Researcher: The surface this binder covers is rich in arginine and lysine, with aromatic side chains on its strands and loops around them. It belongs to an RNA 2',3'-cyclic phosphodiesterase from Bacillaceae, and the design is a helical minibinder of 89 residues.

The target sequence: MKQHHYFYAVPLPVKVKAQMAEWASEIKMALPFHRWVHPQDVHITLAFLGGTEEDRLKRSIEKIQRAAEGISPFSLETGKLGVFGNPISPRVLWADVGTSSSLSALRENVYSVCQQEGYQLDQRPYNPHITIARKWKGEDRFSTSMLEAYFLSRPLVCQVEEFVLYRTHLDRTPKYEVVEKFILNALN

The starting binder: MEFTLQAQKAKDAATKLLFEVYEKFSEAKKQGKITAEDVQKSLNNVLDFFEDYHEASINPYDEKDDQIEEVIEKYLEELAKEFYDELIQ

Backbone model:
């Protein structure tokens, strides 16, 4: 039986996505990577489910909806860059989200519900980030000093008032469809 | 090489998706309705799916974890190239 693929994520506000697209375009002119994330697809992953049984997914949505009503909106800042993977040939270029106890709590809530519903989630440490590009392509070794010229002097502020369940569509770009929204309650 | 449970699940899921993409385009090919660009786009989206499923997000850098991802990614890339060649050639 074919299964659809899903993940929970914090989407970026429309204005922030546009600002990030301009930022990424400037970086792309100077720093070669093999694949660049479409501006409409940038996000902060909370929990990657992959393929799933329909009943399990419905139960996770229901529990997360109730939990979301108890979480207050918060803000994040982005403006610095980093990489994951081999320091001289990194696999991921990301924009930071800073340190946020609210984001950590949101992720833990979503992660715990999914784990309780039987999803076998990634157990490696969580390092929240916004992926911008994948796989260094430069002829020279990468160095993190190359990124500092592209740090924003004034960070972008992202208001987090919702998170979503995305479905992945392999045959289009942008590839993520919002299939559920979870509104953070300002009066918790 | 010994994969973690998460890496094996991501590999299996992405492998299944590559076969699904291949099957879909094989049907479309019978009607003369495929392009190299569309095939490559869908295959690349599966590679991105694998990286989303098994993120290289360990900090500080872990050579073993990165090597696991590289081995799996190379396998997926070689399979995708085989499917591309079958569909377009």
């Amino acid at each position: 039986m074919k299964q659809h693929h899903y993940f929970y994520a914090v989407p970026l506000p429309v204005k922030v996505k546009a600002q990030m697209a301009e930022w990424a375009s400037e970086i792309k002119m100077a720093l070669p990577f093999h694949r660049w994330v479409h501006p409409q697809d940038v996000h902060i992953t909370l929990a990657f489910l992959g393929g799933t049984e329909e009943d399990r997914l419905k139960r996770s949505i229901e529990k997360i909806q109730r939990a979301a009503e108890g979480i207050s909106p918060f803000s994040l800042e982005t403006g610095k860059l980093g990489v994951f993977g081999n320091p001289i040939s990194p696999r991921v270029l990301w924009a930071d989200v800073g340190t946020s106890s609210s984001l950590s709590a949101l992720r833990e809530n979503v992660y715990s519900v999914c784990q309780q519903e039987g999803y076998q989630l990634d157990q490696r440490p969580y390092n929240p980030h916004i992926t911008i590009a994948r796989k260094w392509k430069g002829e020279d070794r990468f160095s993190t000093s190359m990124l500092e010229a592209y740090f924003l002097s004034r960070p972008l502020v992202c208001q987090v008032e919702e998170f979503v369940l995305y479905r992945t569509h392999l045959d289009r770009t942008p590839k993520y469809e919002v299939v559920e929204k979870f509104i953070l309650n300002a009066l918790n | 090489m010994e994969f973690t449970l998460q890496a094996q699940k991501a590999k299996d899921a992405a492998t299944k998706l590559l076969f699904e993409v291949y099957e879909k385009f094989s049907e479309a090919k019978k009607q003369g309705k495929i392009t190299a660009e569309d095939v490559q786009k869908s295959l690349n989206n599966v590679l991105d799916f694998f990286e989303d499923y098994h993120e290289a997000s360990i900090n500080p850098y872990d050579e073993k974890d990165d090597q696991i991802e590289e081995v799996i990614e190379k396998y997926l890339e070689e399979l995708a190239k085989e499917f591309y060649d079958e569909l377009i050639q």

How do they fit together?

Modeller: Every structure and outcome here is computed, and none has been checked by experiment. Binder helix 2 lays F49 and Y53 against target F48, while its D48, E51 and D52 form salt bridges with target R134. Acidic residues of helix 3 meet target R91, R124 and K135, and helix 1 reaches target Q120 and D171.

Researcher: What does A56G do? The alanine, in helix 2, rests against target R91.

Modeller: The candidate ranks about level with the start, which remains the parent, the best design so far. The glycine backbone hydrogen-bonds to target H129, while binder S57 loses touch with target F84. Such small gains and losses may cancel.

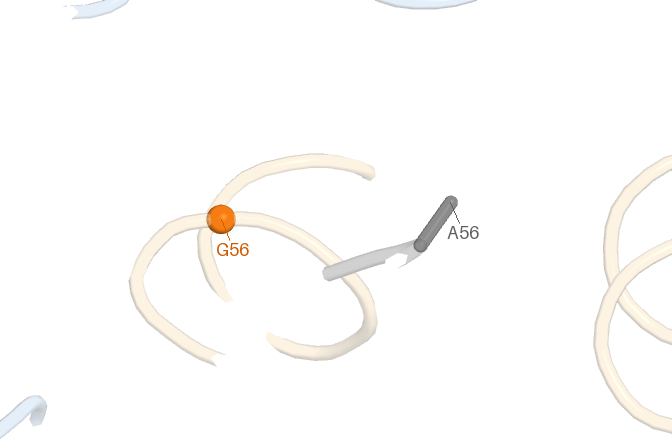
A56G, with the old binder laid onto the new pose, old side chain gray and new residue orange; target residues, blue in close-ups, are too distant to be drawn here. Throughout, dashed lines are the polar contacts of just the one model drawn; the description keeps to bonds found in a majority of the models.

Researcher: Consider E20P/N45Y/Y53I. E20 in helix 1 only grazes target K2. In helix 2, N45 hydrogen-bonds to the backbone of target L170 and R172, and Y53 leans on target F48.

Modeller: This is predicted to diminish binding greatly, and it is dropped. The binder cannot be placed reliably, so its new contacts are unknown. Proline may disrupt helix 1, and tyrosine may not fit where asparagine reaches the target backbone, but the substitutions cannot be judged separately.

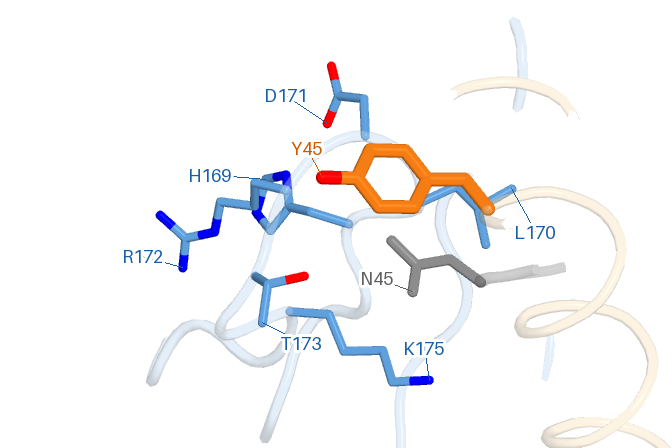
N45Y, shown with target L170, D171, R172 and K175.

Researcher: And E51D? That helix 2 glutamate pairs with target R35 and R134.

Modeller: The predicted effect is negligible, so the parent stays. Aspartate keeps both salt bridges and adds one to target R91. With so many arginines nearby, a shorter acid apparently still finds partners.

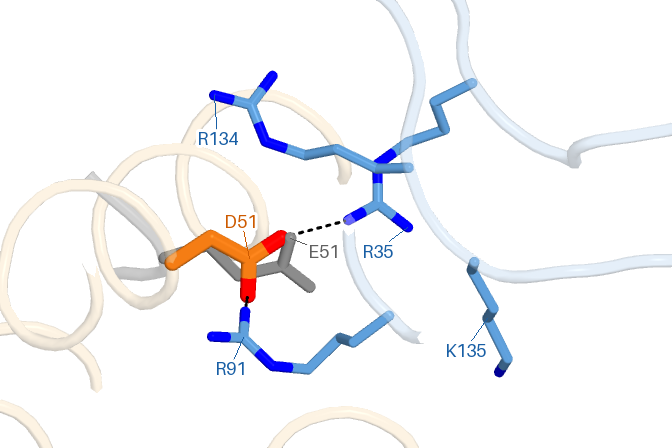
E51D among target R35, R91, R134 and K135.

Researcher: What if the same glutamate, paired with those arginines, becomes aromatic through E51W?

Modeller: The ranking hardly moves, and E51 is retained. Tryptophan gives up the salt bridges and lies against target R91 and R134. An aromatic face can interact favorably with arginine, which may compensate for the missing charge.

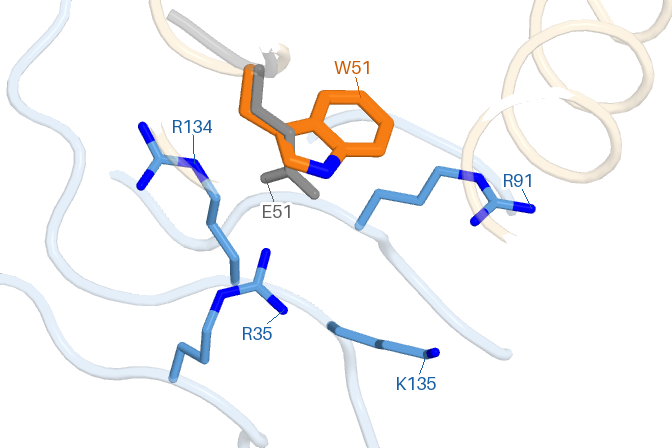
E51W beside target R35, R91, R134 and K135.

Researcher: How about D48Y? This helix 2 aspartate forms salt bridges with target R35, R134 and K175.

Modeller: It is predicted to boost binding, and the candidate becomes the parent. Y48 rests against target R35 and hydrogen-bonds to it through its own backbone. The binder shifts: L5 and Q6 reach target Q120, L17 moves from target H5 and L170 to M1, and K24 loses target D171. The benefit may come from the ring meeting arginine, the new placement, or both.

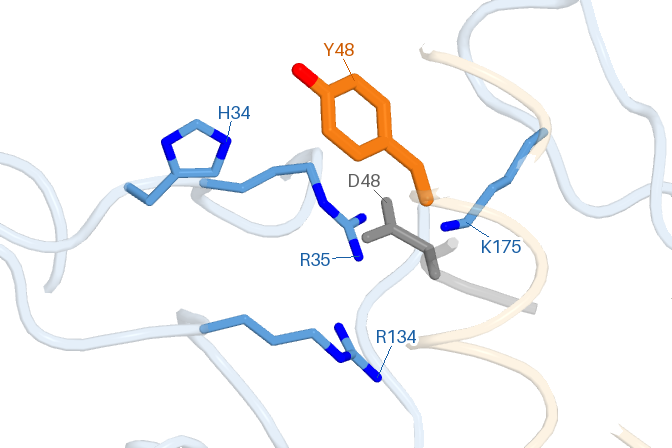
D48Y with target H34, R35, R134 and K175.

Researcher: What happens with P60N, in the loop after helix 2? The proline touches target R124 and hydrogen-bonds to it through the binder backbone.

Modeller: This candidate is superior by the score, so N60 joins Y48 in the parent. Asparagine still touches target R124, without that hydrogen bond. Elsewhere, binder K9 bonds to target Q120, K24 regains target D171, and N45 bonds to the backbone of target L170, though some loop contacts go. Removing proline's constraint may let the helices settle more comfortably.

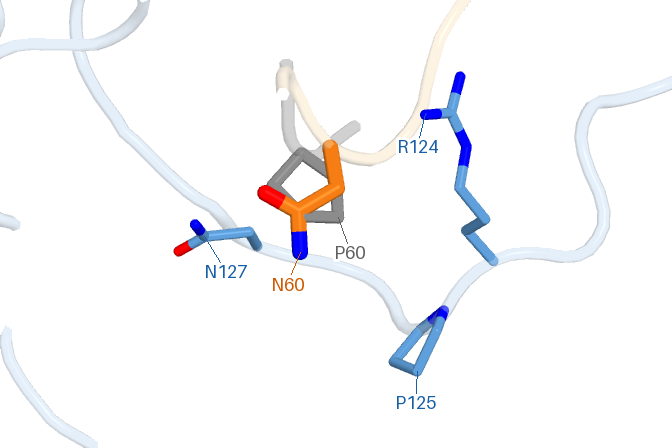
P60N near target R124, P125 and N127.

Researcher: Take Y48W/E55Q/E63Y. Y48 sits on target R35. E55, in helix 2, touches target V92, hydrogen-bonds to H129 and T131, and pairs with R134. E63, in helix 3, has no stable partner.

Modeller: It is expected to be a weaker binder and is set aside. W48 still touches target R35 but lacks the backbone hydrogen bond, and Y63 finds no lasting contact. Q55 hydrogen-bonds to target R134, losing the salt bridge and the bonds to H129 and T131. Neutralizing that acid is a plausible cost, although binder K24 and N45 also lose bonds to target D171 and L170.

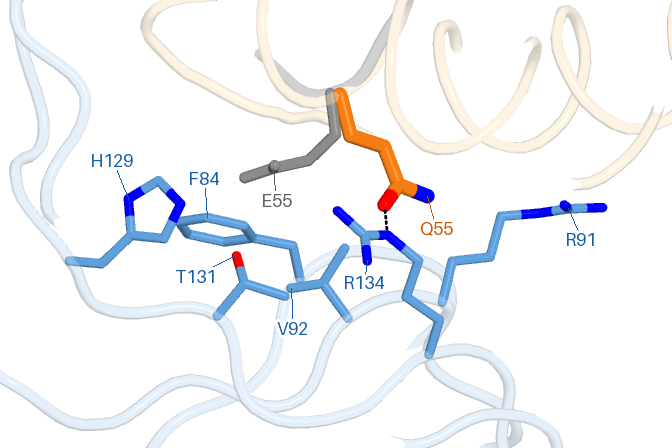
E55Q with target V92, H129, T131 and R134.

Researcher: What about Y61R/E70Q/E73D? Loop residue Y61 lies against target F84, G85 and R91. In helix 3, E70 skims target R91, and E73 pairs with R91 and K135.

Modeller: Predicted binding is essentially unchanged, as is the parent. R61 contacts target F84 and V92 but brings its positive charge near R91. Q70 touches that arginine, and D73 pairs with it alone. The arginine's long chain may partly stand in for the ring at 61. Binder E55 also loses its links to target T131 and R134, so these look dispensable here.

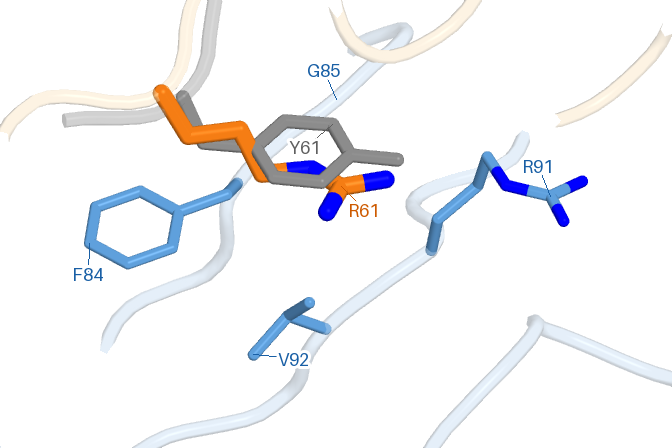
Y61R beside target F84, G85, R91 and V92.

Researcher: And Y53E/E55D/Y61F? Y53 touches target H5, F48 and G50. E55 reaches target V92, H129, T131 and R134, and Y61 covers target F84, G85 and R91.

Modeller: It ranks alongside the parent and is not adopted. E53 stays against target F48 and hydrogen-bonds to H5. D55 keeps the salt bridge to target R134 but loses the hydrogen bonds, and F61 preserves the tyrosine's contacts. Retaining the charge at 55 and the ring at 61 may be enough.

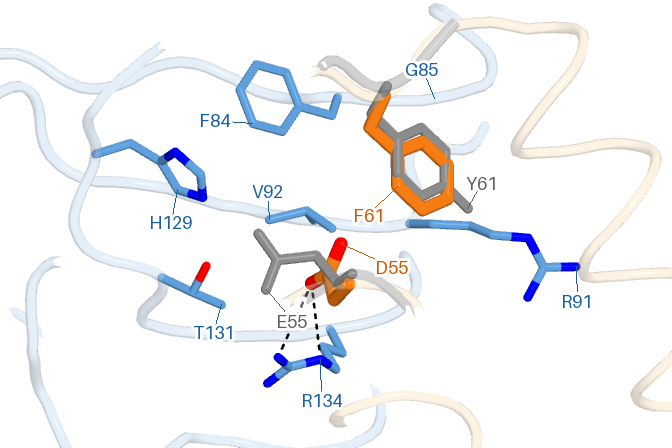
E55D and Y61F with target F84, R91, H129, T131 and R134.

Researcher: What does E70K do alone, given that the glutamate only brushes target R91?

Modeller: The score shows no real difference, so the parent stands. Lysine is equally peripheral, which probably explains why reversing the charge is tolerated, even though binder D66 loses its salt bridge to target R91.

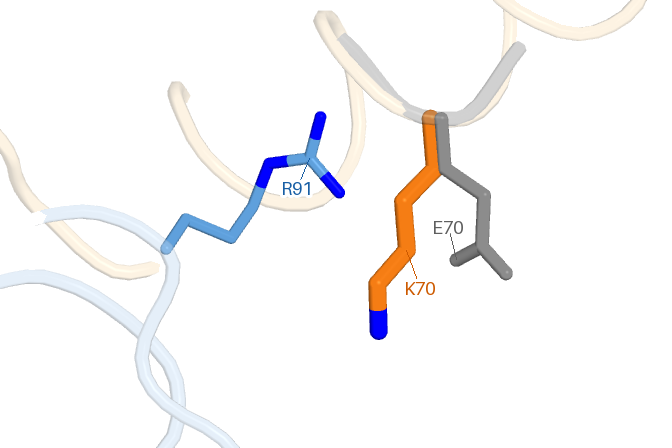
E70K and target R91.

Researcher: Consider K9Q/E55R/D66S. K9 in helix 1 hydrogen-bonds to target Q120, E55 bonds to target H129, T131 and R134, and D66 in helix 3 pairs with target R91.

Modeller: The predicted effect is negative, and the candidate is discarded. Q9 and S66 make only faint contact. R55 touches target F84, V92 and R134 and bonds to H129, but puts a positive charge beside R134. That fits a preference for an acid at 55, without isolating it. The bonds from binder K24 and N45 to target D171 and L170 are lost here too.

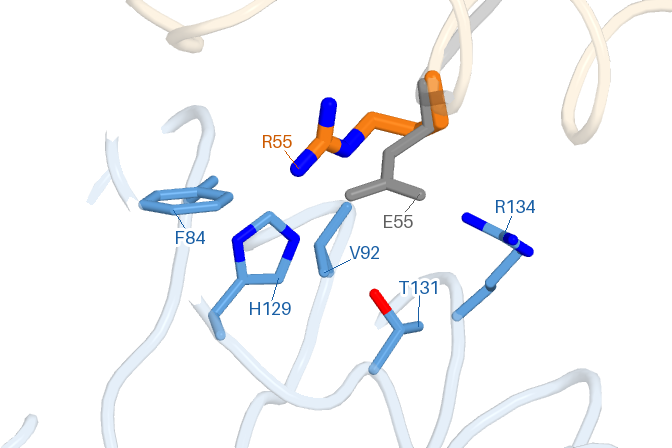
E55R among target F84, V92, H129, T131 and R134.

Researcher: How does A56G/D66S/E70K fare? In this parent, A56 touches target F48, D66 pairs with target R91, and E70 is at that arginine's fringe.

Modeller: It ranks better and becomes the parent. G56 makes little contact, S66 nestles against target G85, and K70 lies along target R91. Binder N60 gains a hydrogen bond to target N127 and E63 reaches target N86, while Y61 leaves target G85 and R91. Smaller residues at 56 and 66 may let the intervening loop reseat. No substitution earns the credit alone: A56G is neutral in the starting design, E70K is neutral by itself, and D66S also appears in a lower-ranked combination.

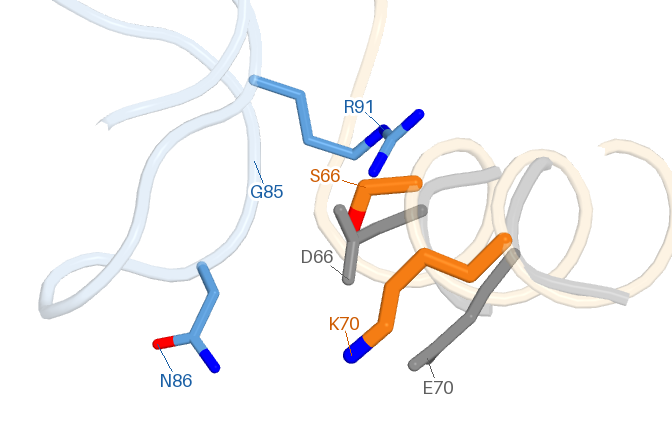
D66S and E70K with target G85, N86 and R91.

Researcher: What of S57D, where the serine at the end of helix 2 touches target F48?

Modeller: Binding is expected to stay much the same, and serine remains. Aspartate keeps the contact with target F48 and forms no salt bridge, so its charge seems to add little.

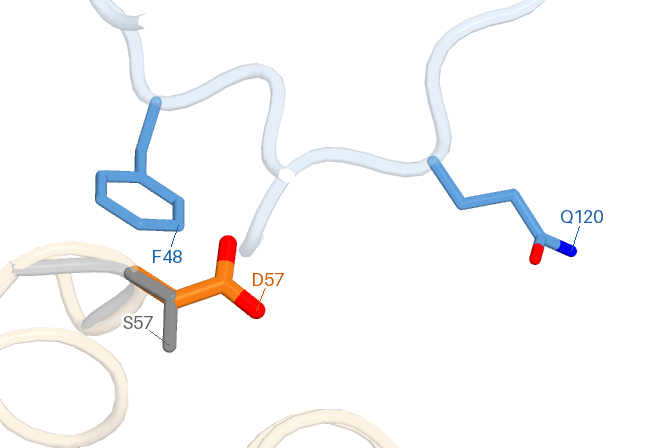
S57D with target F48 and Q120.

Researcher: And L5N/E63T/D65Q? L5 in helix 1 rests on target Q120. In helix 3, E63 touches target N86 and D65 pairs with target R124.

Modeller: This candidate is far inferior by the score and is not kept. None of the new residues holds a stable contact, the binder shifts, and its E20 lets go of target K2. Losing the leucine's packing and the aspartate's charge together may unseat it, though each substitution's share is unknown.

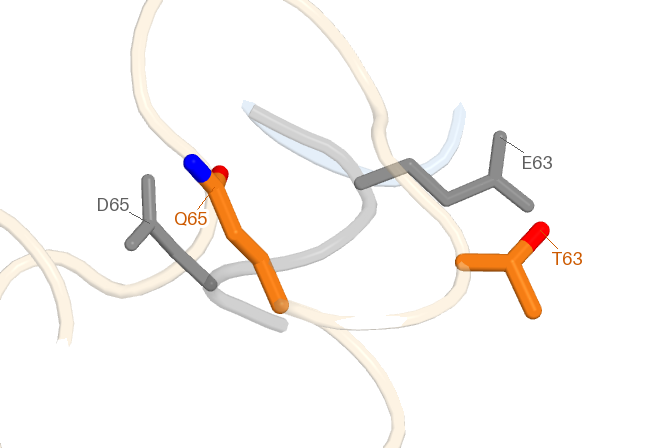
E63T and D65Q, with the old binder laid onto the new pose and no target residue near enough to be drawn.

Researcher: What does K9R do to a lysine that hydrogen-bonds to target Q120?

Modeller: It ranks about equal to the parent, which keeps lysine. Arginine bonds to the backbone of target Q120, so either long hydrogen-bond donor seems to serve.

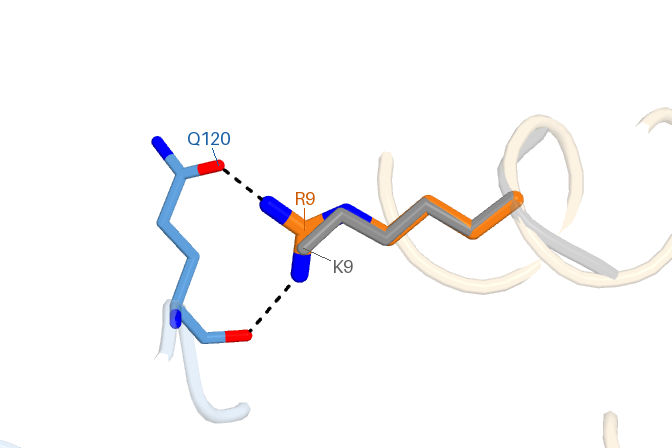
K9R beside target Q120.

Researcher: Which design ranks highest overall?

Modeller: The one carrying D48Y/A56G/P60N/D66S/E70K. It is expected to be a far stronger binder than the start, and its interface is predicted with confidence.

Its sequence: MEFTLQAQKAKDAATKLLFEVYEKFSEAKKQGKITAEDVQKSLNNVLYFFEDYHEGSINNYDEKDSQIEKVIEKYLEELAKEFYDELIQ

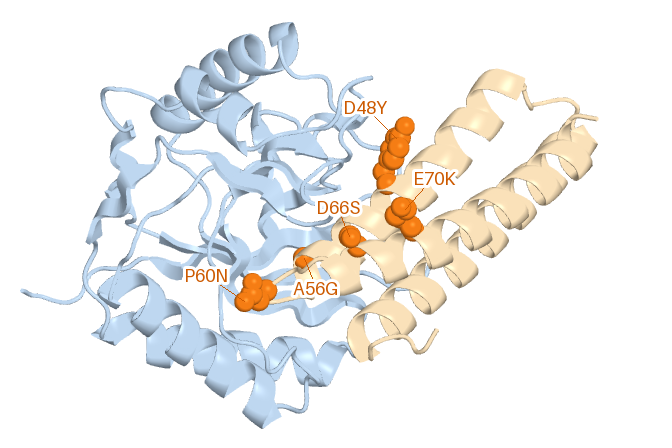
The whole final complex, with the target pale blue, the binder pale orange and side chains that differ from the start as orange spheres.

Researcher: What does this target want from a binder?

Modeller: The predictions favor a helix 2 that mixes acids with aromatics. Binder E51, D52 and E55 face the basic patch around target R35 and R134, F49 meets target H5, and Y53 covers target F48. Salt bridges are not always preferred: tyrosine outranks aspartate at 48, and 51 tolerates tryptophan.

In the following loop, they favor asparagine over proline at 60, with binder N59 and N60 bonding to target N127, and a ring or long side chain at 61 against target F84. Small residues at 56 and 66 are favored in combination with K70. Binder D62 and D65 supply acids for target R124, as E69 and E73 do for target R91. At the edges, the top design keeps L5 and a long donor at 9 by target Q120, and N45 at the backbone of target L170.

The warnings all come from combined substitutions, so they are tentative. The predictions disfavor neutralizing or reversing the charge at 55, putting proline in helix 1 while replacing N45 and Y53, and removing the contacts of L5, E63 and D65 together.